# An antibody Fv against a metal-dependent transcriptional regulator

A cysteine at the end of a helix marks this site on a metal-dependent transcriptional regulator from Eubacteriales. Greasy and acidic side chains lie around it. Every structure and every change in binding described here comes from computation, and none has been measured.

Target: MKLYSSGENYLKAIYILHKERGMVRSVDVATYMGVSKPSVSHAVKTLQECGVIYVDDDHYLHLTEDGRDIAEKLYERYQYFAEHLAGAGVDATVAKEEACKMEHSVSHASFQLLKEQKQNTCPFADSCQLVTESKSSTKEDN

Starting binder: VH: EVQLQQSGPELVKPGASVKMSCKASGYTFTNYAINWVKQSHGKSLEWIGRIHILFDLLFYNQKFKGKATLTVDKSSRTAHMELRSLTSADSALYFCVRFEYTDPDERDYWGQGTTVTVSS VL: DILLTQSPAILSVSPGERVSFSCRASQSVGTDLHWYQQRTNGSPRLVIKYASKLQSGIPSRFSGSGSGTDFTLSINSVESEDIADYYCQQRKKTEYTFGGGTKLEIK

A model of the two together, with the target as the first chain:
Amino acid sequence: MKLYSSGENYLKAIYILHKERGMVRSVDVATYMGVSKPSVSHAVKTLQECGVIYVDDDHYLHLTEDGRDIAEKLYERYQYFAEHLAGAGVDATVAKEEACKMEHSVSHASFQLLKEQKQNTCPFADSCQLVTESKSSTKEDN
Amino acid sequence: EVQLQQSGPELVKPGASVKMSCKASGYTFTNYAINWVKQSHGKSLEWIGRIHILFDLLFYNQKFKGKATLTVDKSSRTAHMELRSLTSADSALYFCVRFEYTDPDERDYWGQGTTVTVSS
Amino acid sequence: DILLTQSPAILSVSPGERVSFSCRASQSVGTDLHWYQQRTNGSPRLVIKYASKLQSGIPSRFSGSGSGTDFTLSINSVESEDIADYYCQQRKKTEYTFGGGTKLEIK
């Protein structure tokens, strides 16, 4: 396992916990991820050094603007892969686990192209609003 | 200890490209972002962008998108910046910087700067 | 972008005088405002971090104050070694910005 994937998992966990619960402490991360408090403490220090989180005086974890942007991209990829694997019939637990691995292996740029390719294979492209960009300058009066 | 060693001065012609380097030592390279800052004629400081090495993710000042390209080589602990389509406005001193976010007693670390001179 | 406006552009003072540098942000940066000193031919050097935290190795005559949009760097008794350009910087947003700088001169 690659060590840098661990930092991404911690950042994503902090993001998810904020969405679900609001305020987040290290103990919440430890419980959520099933890891020891010393492991969380080490990861938090690394994420702070990187400038993607900060810890307030009450020991709550917060995402910086950079941290939020990174986490949102990670979460988007994770959700996309998890949903598609589950939709293909993969067990929900396995789908989440595999989606996590895929999110770390696929760059965000590659993901965006993959997502766009799937959208562009719509069999009713002429009946979809996607065709309007060639006509976006006008619905010609004439 | 912590050091950022930048490549030497560059004298280049308009329209050319230049690639400069910033070699890091004395710390865990992947744990910190590397930022780049332009200083025009010893005056204004402009943040160009940063690379979060841990996440392999880039952030650019909108003004420098298309002008600057930031990369890293983890094996050599070296960050690079390439400037393309050079004009006289690109003549400046360019710093790589490791900003410190957490330790109130630790400082930022700045490279010594790379001077780029674009001459017609 | 968060615009940082430093005033004045030049401060001319006699040795031993108190001097204050002003930095105004176009929107709140909380306390994510930092001050740099740059001597001729040198790299910028952090003086104050987080509006008021004096950095190691910086003389105690330096101090910082403010939060939100209005910030001040002060030197309570200027010495000749303090001749430099001084910049404020915000790190609240992803796009870091610097003020235009204030040059400190000795009369």

Binder residues carry HC (heavy chain) or LC (light chain) and are numbered sequentially along each chain. Residues without a prefix belong to the target. Each variant is built on, and compared with, the parent sequence, meaning the best design so far.

At the start, HC Phe55 lies among Gly7, Glu8, Leu11, Cys50, Val52 and Ile70. HC Asn31 and HC His52 hydrogen-bond to the Cys50 backbone, while HC Arg50 and LC Lys93 form salt bridges with Asp66 and Glu65, respectively.

## The first and second heavy-chain loops

Q: I need a binder at least as good as the parent sequence. Does HC T30M+Y32H+L57N clear that bar?

A: Yes, it is predicted to surpass it. HC Met30 reaches Tyr4, where threonine had no steady partner. HC His32 rests against Glu49 as tyrosine did, and HC Asn57 keeps leucine's contact with Ile70 but loses Lys73. Methionine's longer reach may help, though no swap is tested alone. This becomes the parent sequence.

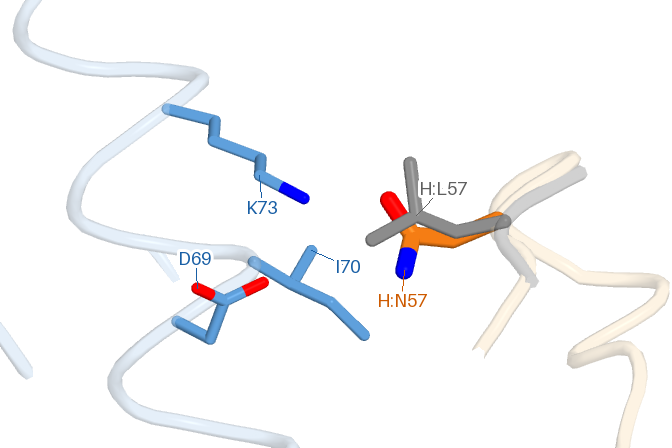
HC L57N near Asp69, Ile70 and Lys73, with the old side chain gray, the new one orange and target residues blue. These views use one predicted model apiece and draw its polar contacts as dashes; a bond that most other predictions lack is treated as absent in the text.

Q: If HC M30W+R50H+F55T were the only difference from the parent sequence, would binding stay the same?

A: No, predicted binding drops sharply, and the binder cannot be placed reliably. Histidine is shorter than HC Arg50 and mostly uncharged, a poor partner for Asp66. Threonine probably underfills the pocket around HC Phe55, which in the parent also includes Leu47. Tryptophan adds bulk where HC Met30 met Tyr4.

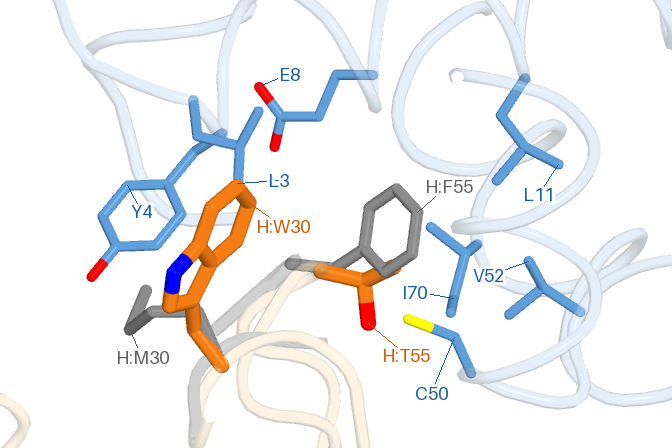
HC F55T+M30W laid onto the parent's pose, near Tyr4, Leu11, Cys50 and Ile70.

## The loops flanking Cys50

Q: Will HC L54F+Y101L+T102A let the binder engage the target more strongly?

A: No, less strongly in the model, and in a different pose. HC position 54 moves from Leu3 and Tyr4 to Tyr4, Lys12, Ile16 and Tyr75. In the third loop, HC position 101 trades Cys50 and Gly51 for Arg21, and HC position 102 trades Gln48 for His18. The smaller side chains may loosen that loop's hold on the helix end.

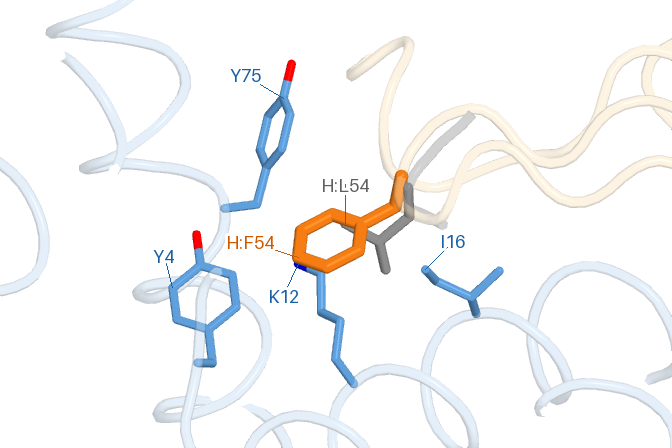
HC L54F near Tyr4, Lys12, Ile16 and Tyr75, with the old binder laid onto the new pose.

Q: Does the binder bind better with HC H32Y+H52Y+E100D?

A: No, it is predicted to be far worse, with no dependable pose. HC Tyr32 simply restores the starting residue beside Glu49, and HC Glu100 had no steady contact. Suspicion falls on HC Tyr52, which may be too long for the space where histidine hydrogen-bonded to Asp66 and the Cys50 backbone.

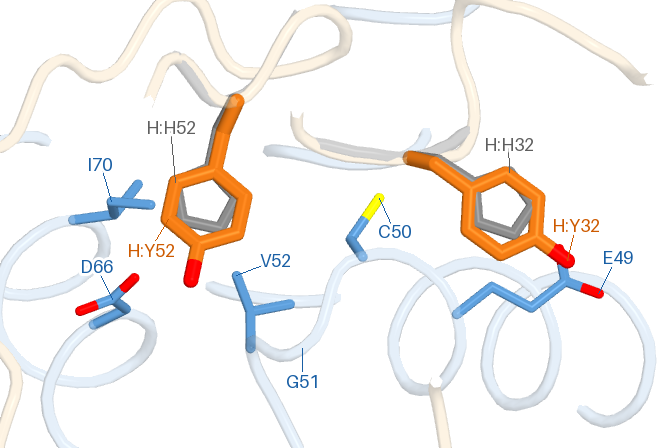
HC H52Y+H32Y laid onto the parent's pose, near Glu49, Cys50, Asp66 and Ile70.

## The surface around Ile70

Q: Does HC A33V+F55H+F59W at least match the parent sequence?

A: No, it falls far short in the prediction, and its placement is uncertain. Histidine brings polarity to the largely greasy pocket of HC Phe55. Tryptophan enlarges the ring that HC Phe59 laid across Asp66, Asp69 and Ile70, and valine adds branching where HC Ala33 grazed Cys50. Any of these could disturb the fit.

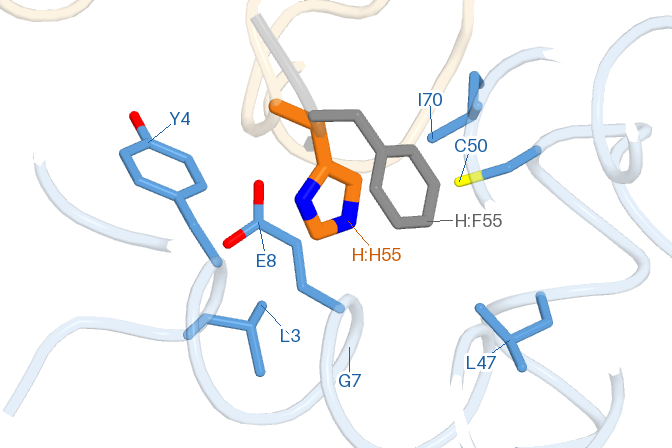
HC F55H laid onto the parent's pose, near Gly7, Glu8, Leu47, Cys50 and Ile70.

Q: With only HC L54K+L58H+F59N changed, would binding hold steady?

A: No, computed binding falls steeply, and no trustworthy complex emerges. Lysine puts a charge where HC Leu54 met Leu3 and Tyr4, while asparagine removes the HC Phe59 ring from Ile70. HC Leu58 had no steady partner, so lost hydrophobic contact at the other positions is a plausible cause.

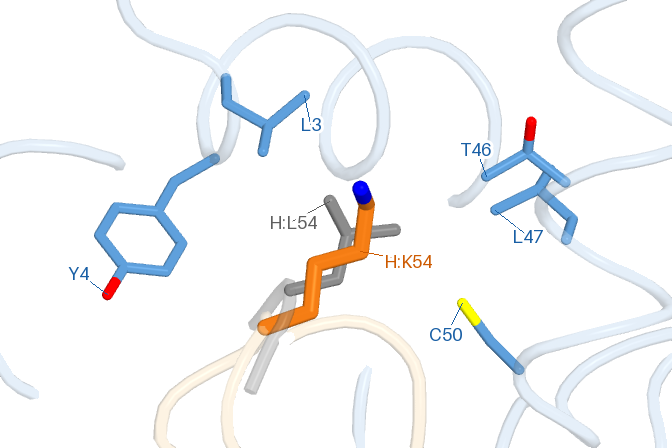
HC L54K near Leu3, Tyr4, Thr46, Leu47 and Cys50.

## The Leu11 pocket and the acidic patch

Q: Will HC R50M+F55Y+T102Y tighten the binder's hold?

A: No, the modelled hold is much weaker, and the pose is unresolved. Methionine cannot replace the salt bridge from HC Arg50 to Asp66. HC Tyr55 adds a hydroxyl to the pocket-filling ring, and HC Tyr102 is much bulkier than the threonine beside Gln48.

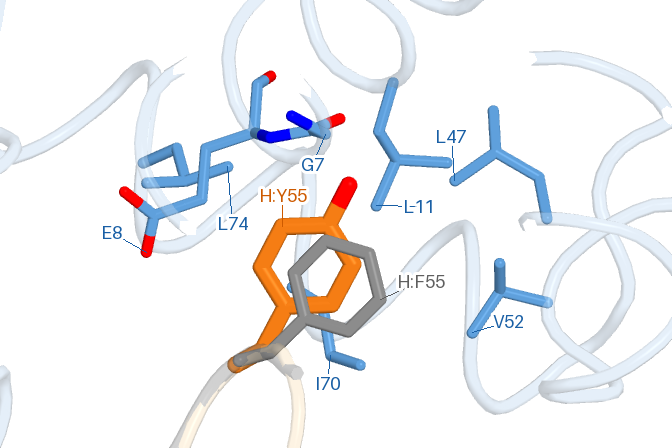
HC F55Y laid onto the parent's pose, near Gly7, Leu11, Leu47, Val52 and Ile70.

Q: Is binding better with HC F55Y+N57Q plus LC T94S?

A: No, it is predicted to be worse. HC Tyr55 stays in the pocket but loses Gly7 and Leu47. HC Gln57 still meets Ile70, and LC Ser94 preserves threonine's hydrogen bonds to Glu65 and Asp66. The tyrosine is the likeliest cost. Since it can still be seated here, it probably does not explain the previous variant's larger loss by itself.

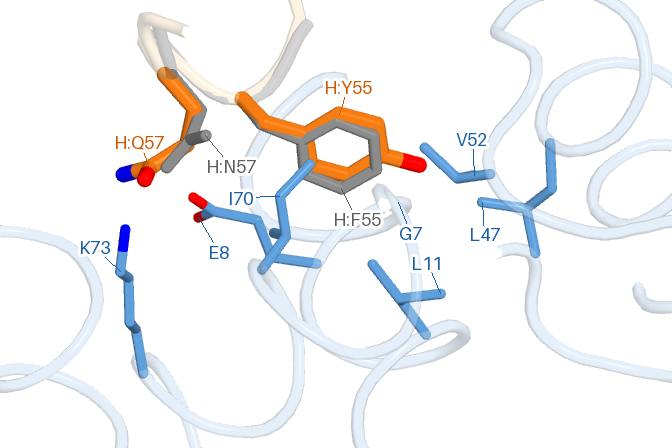
HC F55Y+N57Q near Gly7, Leu11, Leu47, Ile70 and Lys73.

## Between Cys50 and Asp66

Q: Does HC A33M+H52Y+N57Y meet the standard of the parent sequence?

A: No, it is predicted to miss by a wide margin, without a credible pose. Every swap adds bulk: at HC Ala33 beside Cys50, at HC Asn57 beside Ile70, and at HC His52, whose hydrogen-bonding ring is again replaced. Crowding is a reasonable guess.

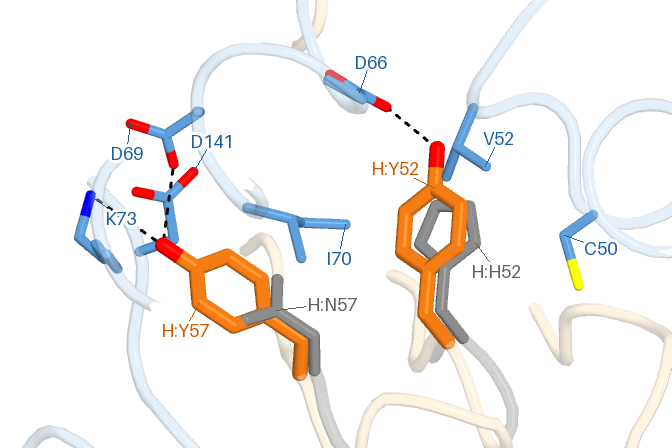
HC H52Y+N57Y near Cys50, Val52, Asp66, Ile70 and Lys73.

Q: If HC I53L+L54R were the sole change, would binding be unaffected?

A: No, it is expected to decrease greatly, and the binder finds no reliable position. HC Ile53 had no steady contact, though it may shape the loop. Arginine, like lysine earlier, replaces the HC Leu54 contact with Leu3 and Tyr4 by a charged group, which this spot seems to disfavor.

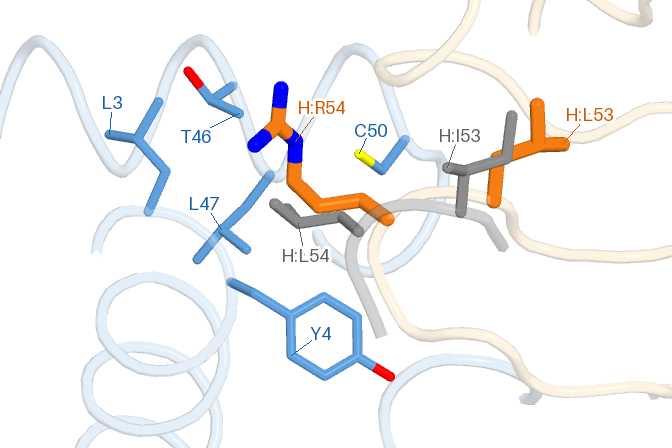
HC L54R+I53L near Leu3, Tyr4, Thr46, Leu47 and Cys50.

## The helix carrying Glu65 to Ile70

Q: Will HC D56G+F59L plus LC T94R strengthen the interaction?

A: No, the prediction is far weaker. LC Arg94 gains a salt bridge to Asp69 and keeps the backbone hydrogen bond to Glu65, but loses threonine's side-chain hydrogen bonds to Glu65 and Asp66. HC Leu59 only brushes Asp66, giving up Asp69 and Ile70. HC position 56 trades a faint contact with Tyr4 for one with Asn142. The new charge pair apparently cannot repay the losses.

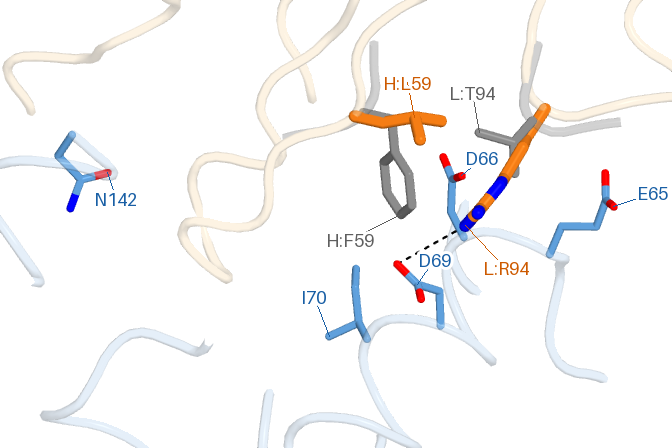
LC T94R and HC F59L near Glu65, Asp66, Asp69 and Ile70.

Q: Does HC A33S+N57S improve binding?

A: No, modelled binding is far worse, and the pose shifts. HC Ser33 skims Glu49 instead of Cys50, and HC Ser57 lets go of Ile70. Elsewhere, HC Met30 and HC Leu54 lose Tyr4, and HC Asn31 loses its backbone hydrogen bond to Cys50. Small polar side chains may give these positions too little grip.

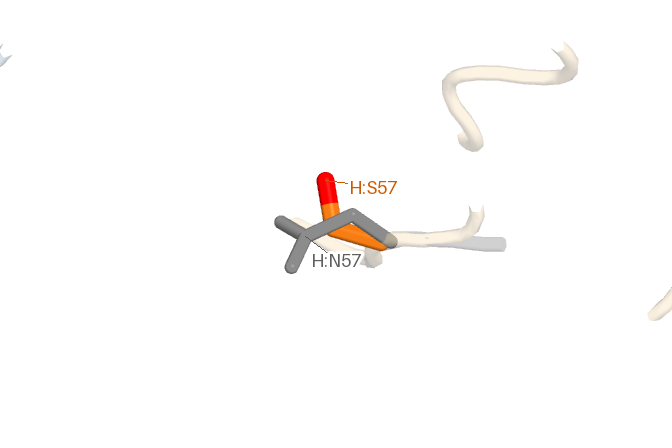
HC N57S, with the old binder laid onto the new pose and no target residue close enough to draw.

## The second heavy-chain loop and its neighbors

Q: Is HC H52Y+L58Q+E100D at least as good as the parent sequence?

A: No, it is computed to be far poorer, with no convincing placement. Neither HC Leu58 nor HC Glu100 had a steady target contact, whereas HC His52 linked Cys50 and Asp66. Every variant with HC Tyr52 so far loses its pose, which implicates that swap without isolating it.

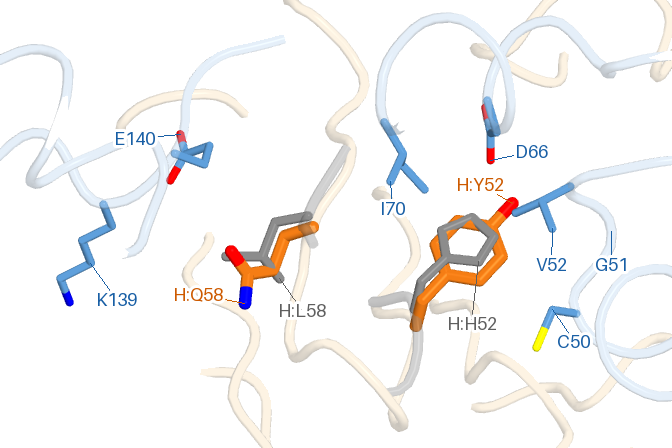
HC H52Y+L58Q laid onto the parent's pose, near Cys50, Val52, Asp66 and Ile70.

Q: If only HC L54I+N57V differed, would binding remain the same?

A: No, it is predicted to increase. HC Ile54 lightly touches Tyr4, Thr46 and Cys50, where leucine leaned on Leu3 and Tyr4. HC Val57 meets Ile70, as asparagine did. The contacts show no obvious gain, but valine may suit that nonpolar neighbor better than an amide does. Both swaps enter the parent sequence.

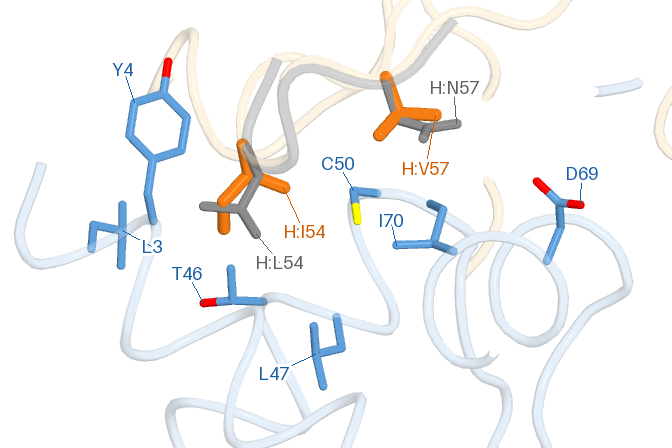
HC L54I+N57V near Tyr4, Thr46, Cys50 and Ile70.

Q: Will HC A33P+H52I+I54M let the binder engage more strongly?

A: Yes, more strongly in the model. HC Pro33 and HC Met54 both settle against Cys50, which their predecessors only grazed. HC Ile52 stays against Asp66 but gives up histidine's Cys50 contact and its hydrogen bonds to both residues. Closer nonpolar contact around the cysteine may outweigh those bonds. All three swaps carry forward.

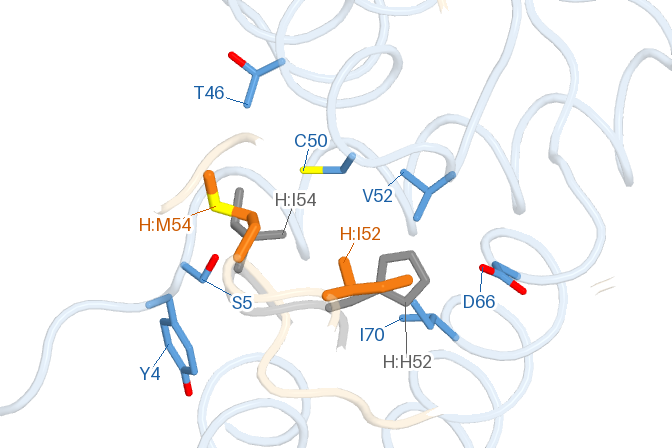
HC H52I+I54M near Thr46, Cys50, Val52, Asp66 and Ile70.

Q: Does the binder do better with HC I52W+F59L+T102S?

A: No, predicted binding is much worse, and the pose becomes unreliable. Tryptophan may crowd the space HC Ile52 occupies beside Asp66, as tyrosine seemed to. Leucine again removes the HC Phe59 ring from Asp69 and Ile70, and serine trims the HC Thr102 side chain beside Gln48.

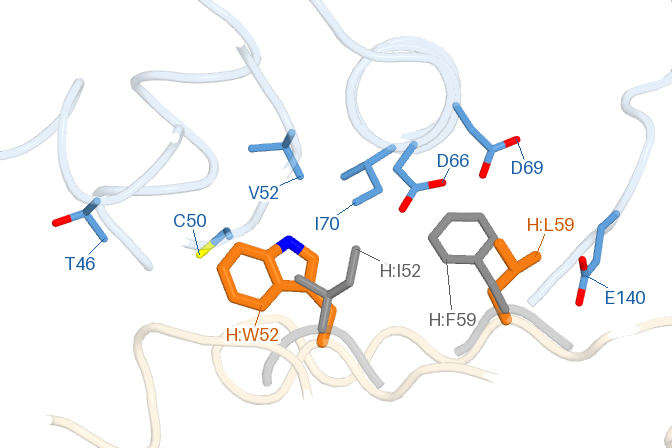
HC I52W+F59L laid onto the parent's pose, near Cys50, Asp66, Asp69 and Ile70.

## The whole interface

The best design differs from the start by HC T30M+Y32H+A33P+H52I+L54M+L57V. It is predicted to bind far better, and its interface is modelled with confidence.

Final binder: VH: EVQLQQSGPELVKPGASVKMSCKASGYTFMNHPINWVKQSHGKSLEWIGRIIIMFDVLFYNQKFKGKATLTVDKSSRTAHMELRSLTSADSALYFCVRFEYTDPDERDYWGQGTTVTVSS VL: DILLTQSPAILSVSPGERVSFSCRASQSVGTDLHWYQQRTNGSPRLVIKYASKLQSGIPSRFSGSGSGTDFTLSINSVESEDIADYYCQQRKKTEYTFGGGTKLEIK

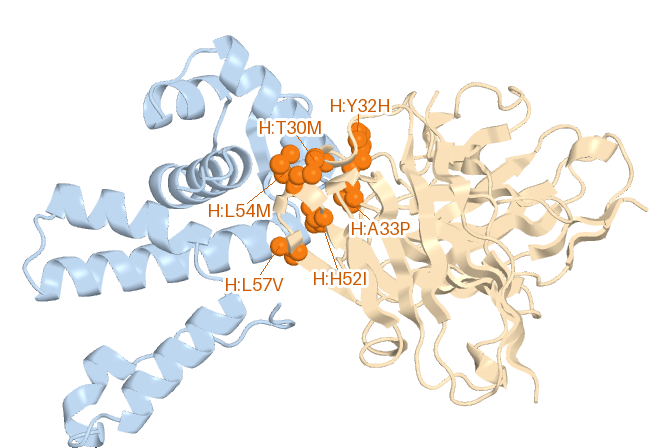
The final complex, with the target pale blue, the binder pale orange and side chains that differ from the start as orange spheres.

Q: What does this target want from a binder?

A: The predictions favor nonpolar cover for Cys50, supplied by HC Pro33, HC Met54 and HC Tyr101, alongside a backbone hydrogen bond from HC Asn31. Next to it, HC Asn31 and HC His32 meet Glu49, and HC Thr102 meets Gln48. They favor phenylalanine at HC position 55 for the pocket lined by Leu11, Leu47, Val52 and Ile70, with HC Phe59 and a compact hydrophobic HC Val57 covering Ile70.

On the acidic patch, they favor the HC Arg50 salt bridge to Asp66 and a small hydroxyl side chain at LC position 94 for Glu65 and Asp66. HC position 52 can do without hydrogen bonds, with a medium-sized isoleucine serving in the best design.

The predictions argue against tyrosine or tryptophan at HC position 52, positive charge at HC position 54, serines at HC positions 33 and 57 together, and replacing HC Arg50, HC Phe55 or HC Phe59. Since every variant combines swaps, these preferences for individual positions remain inferences.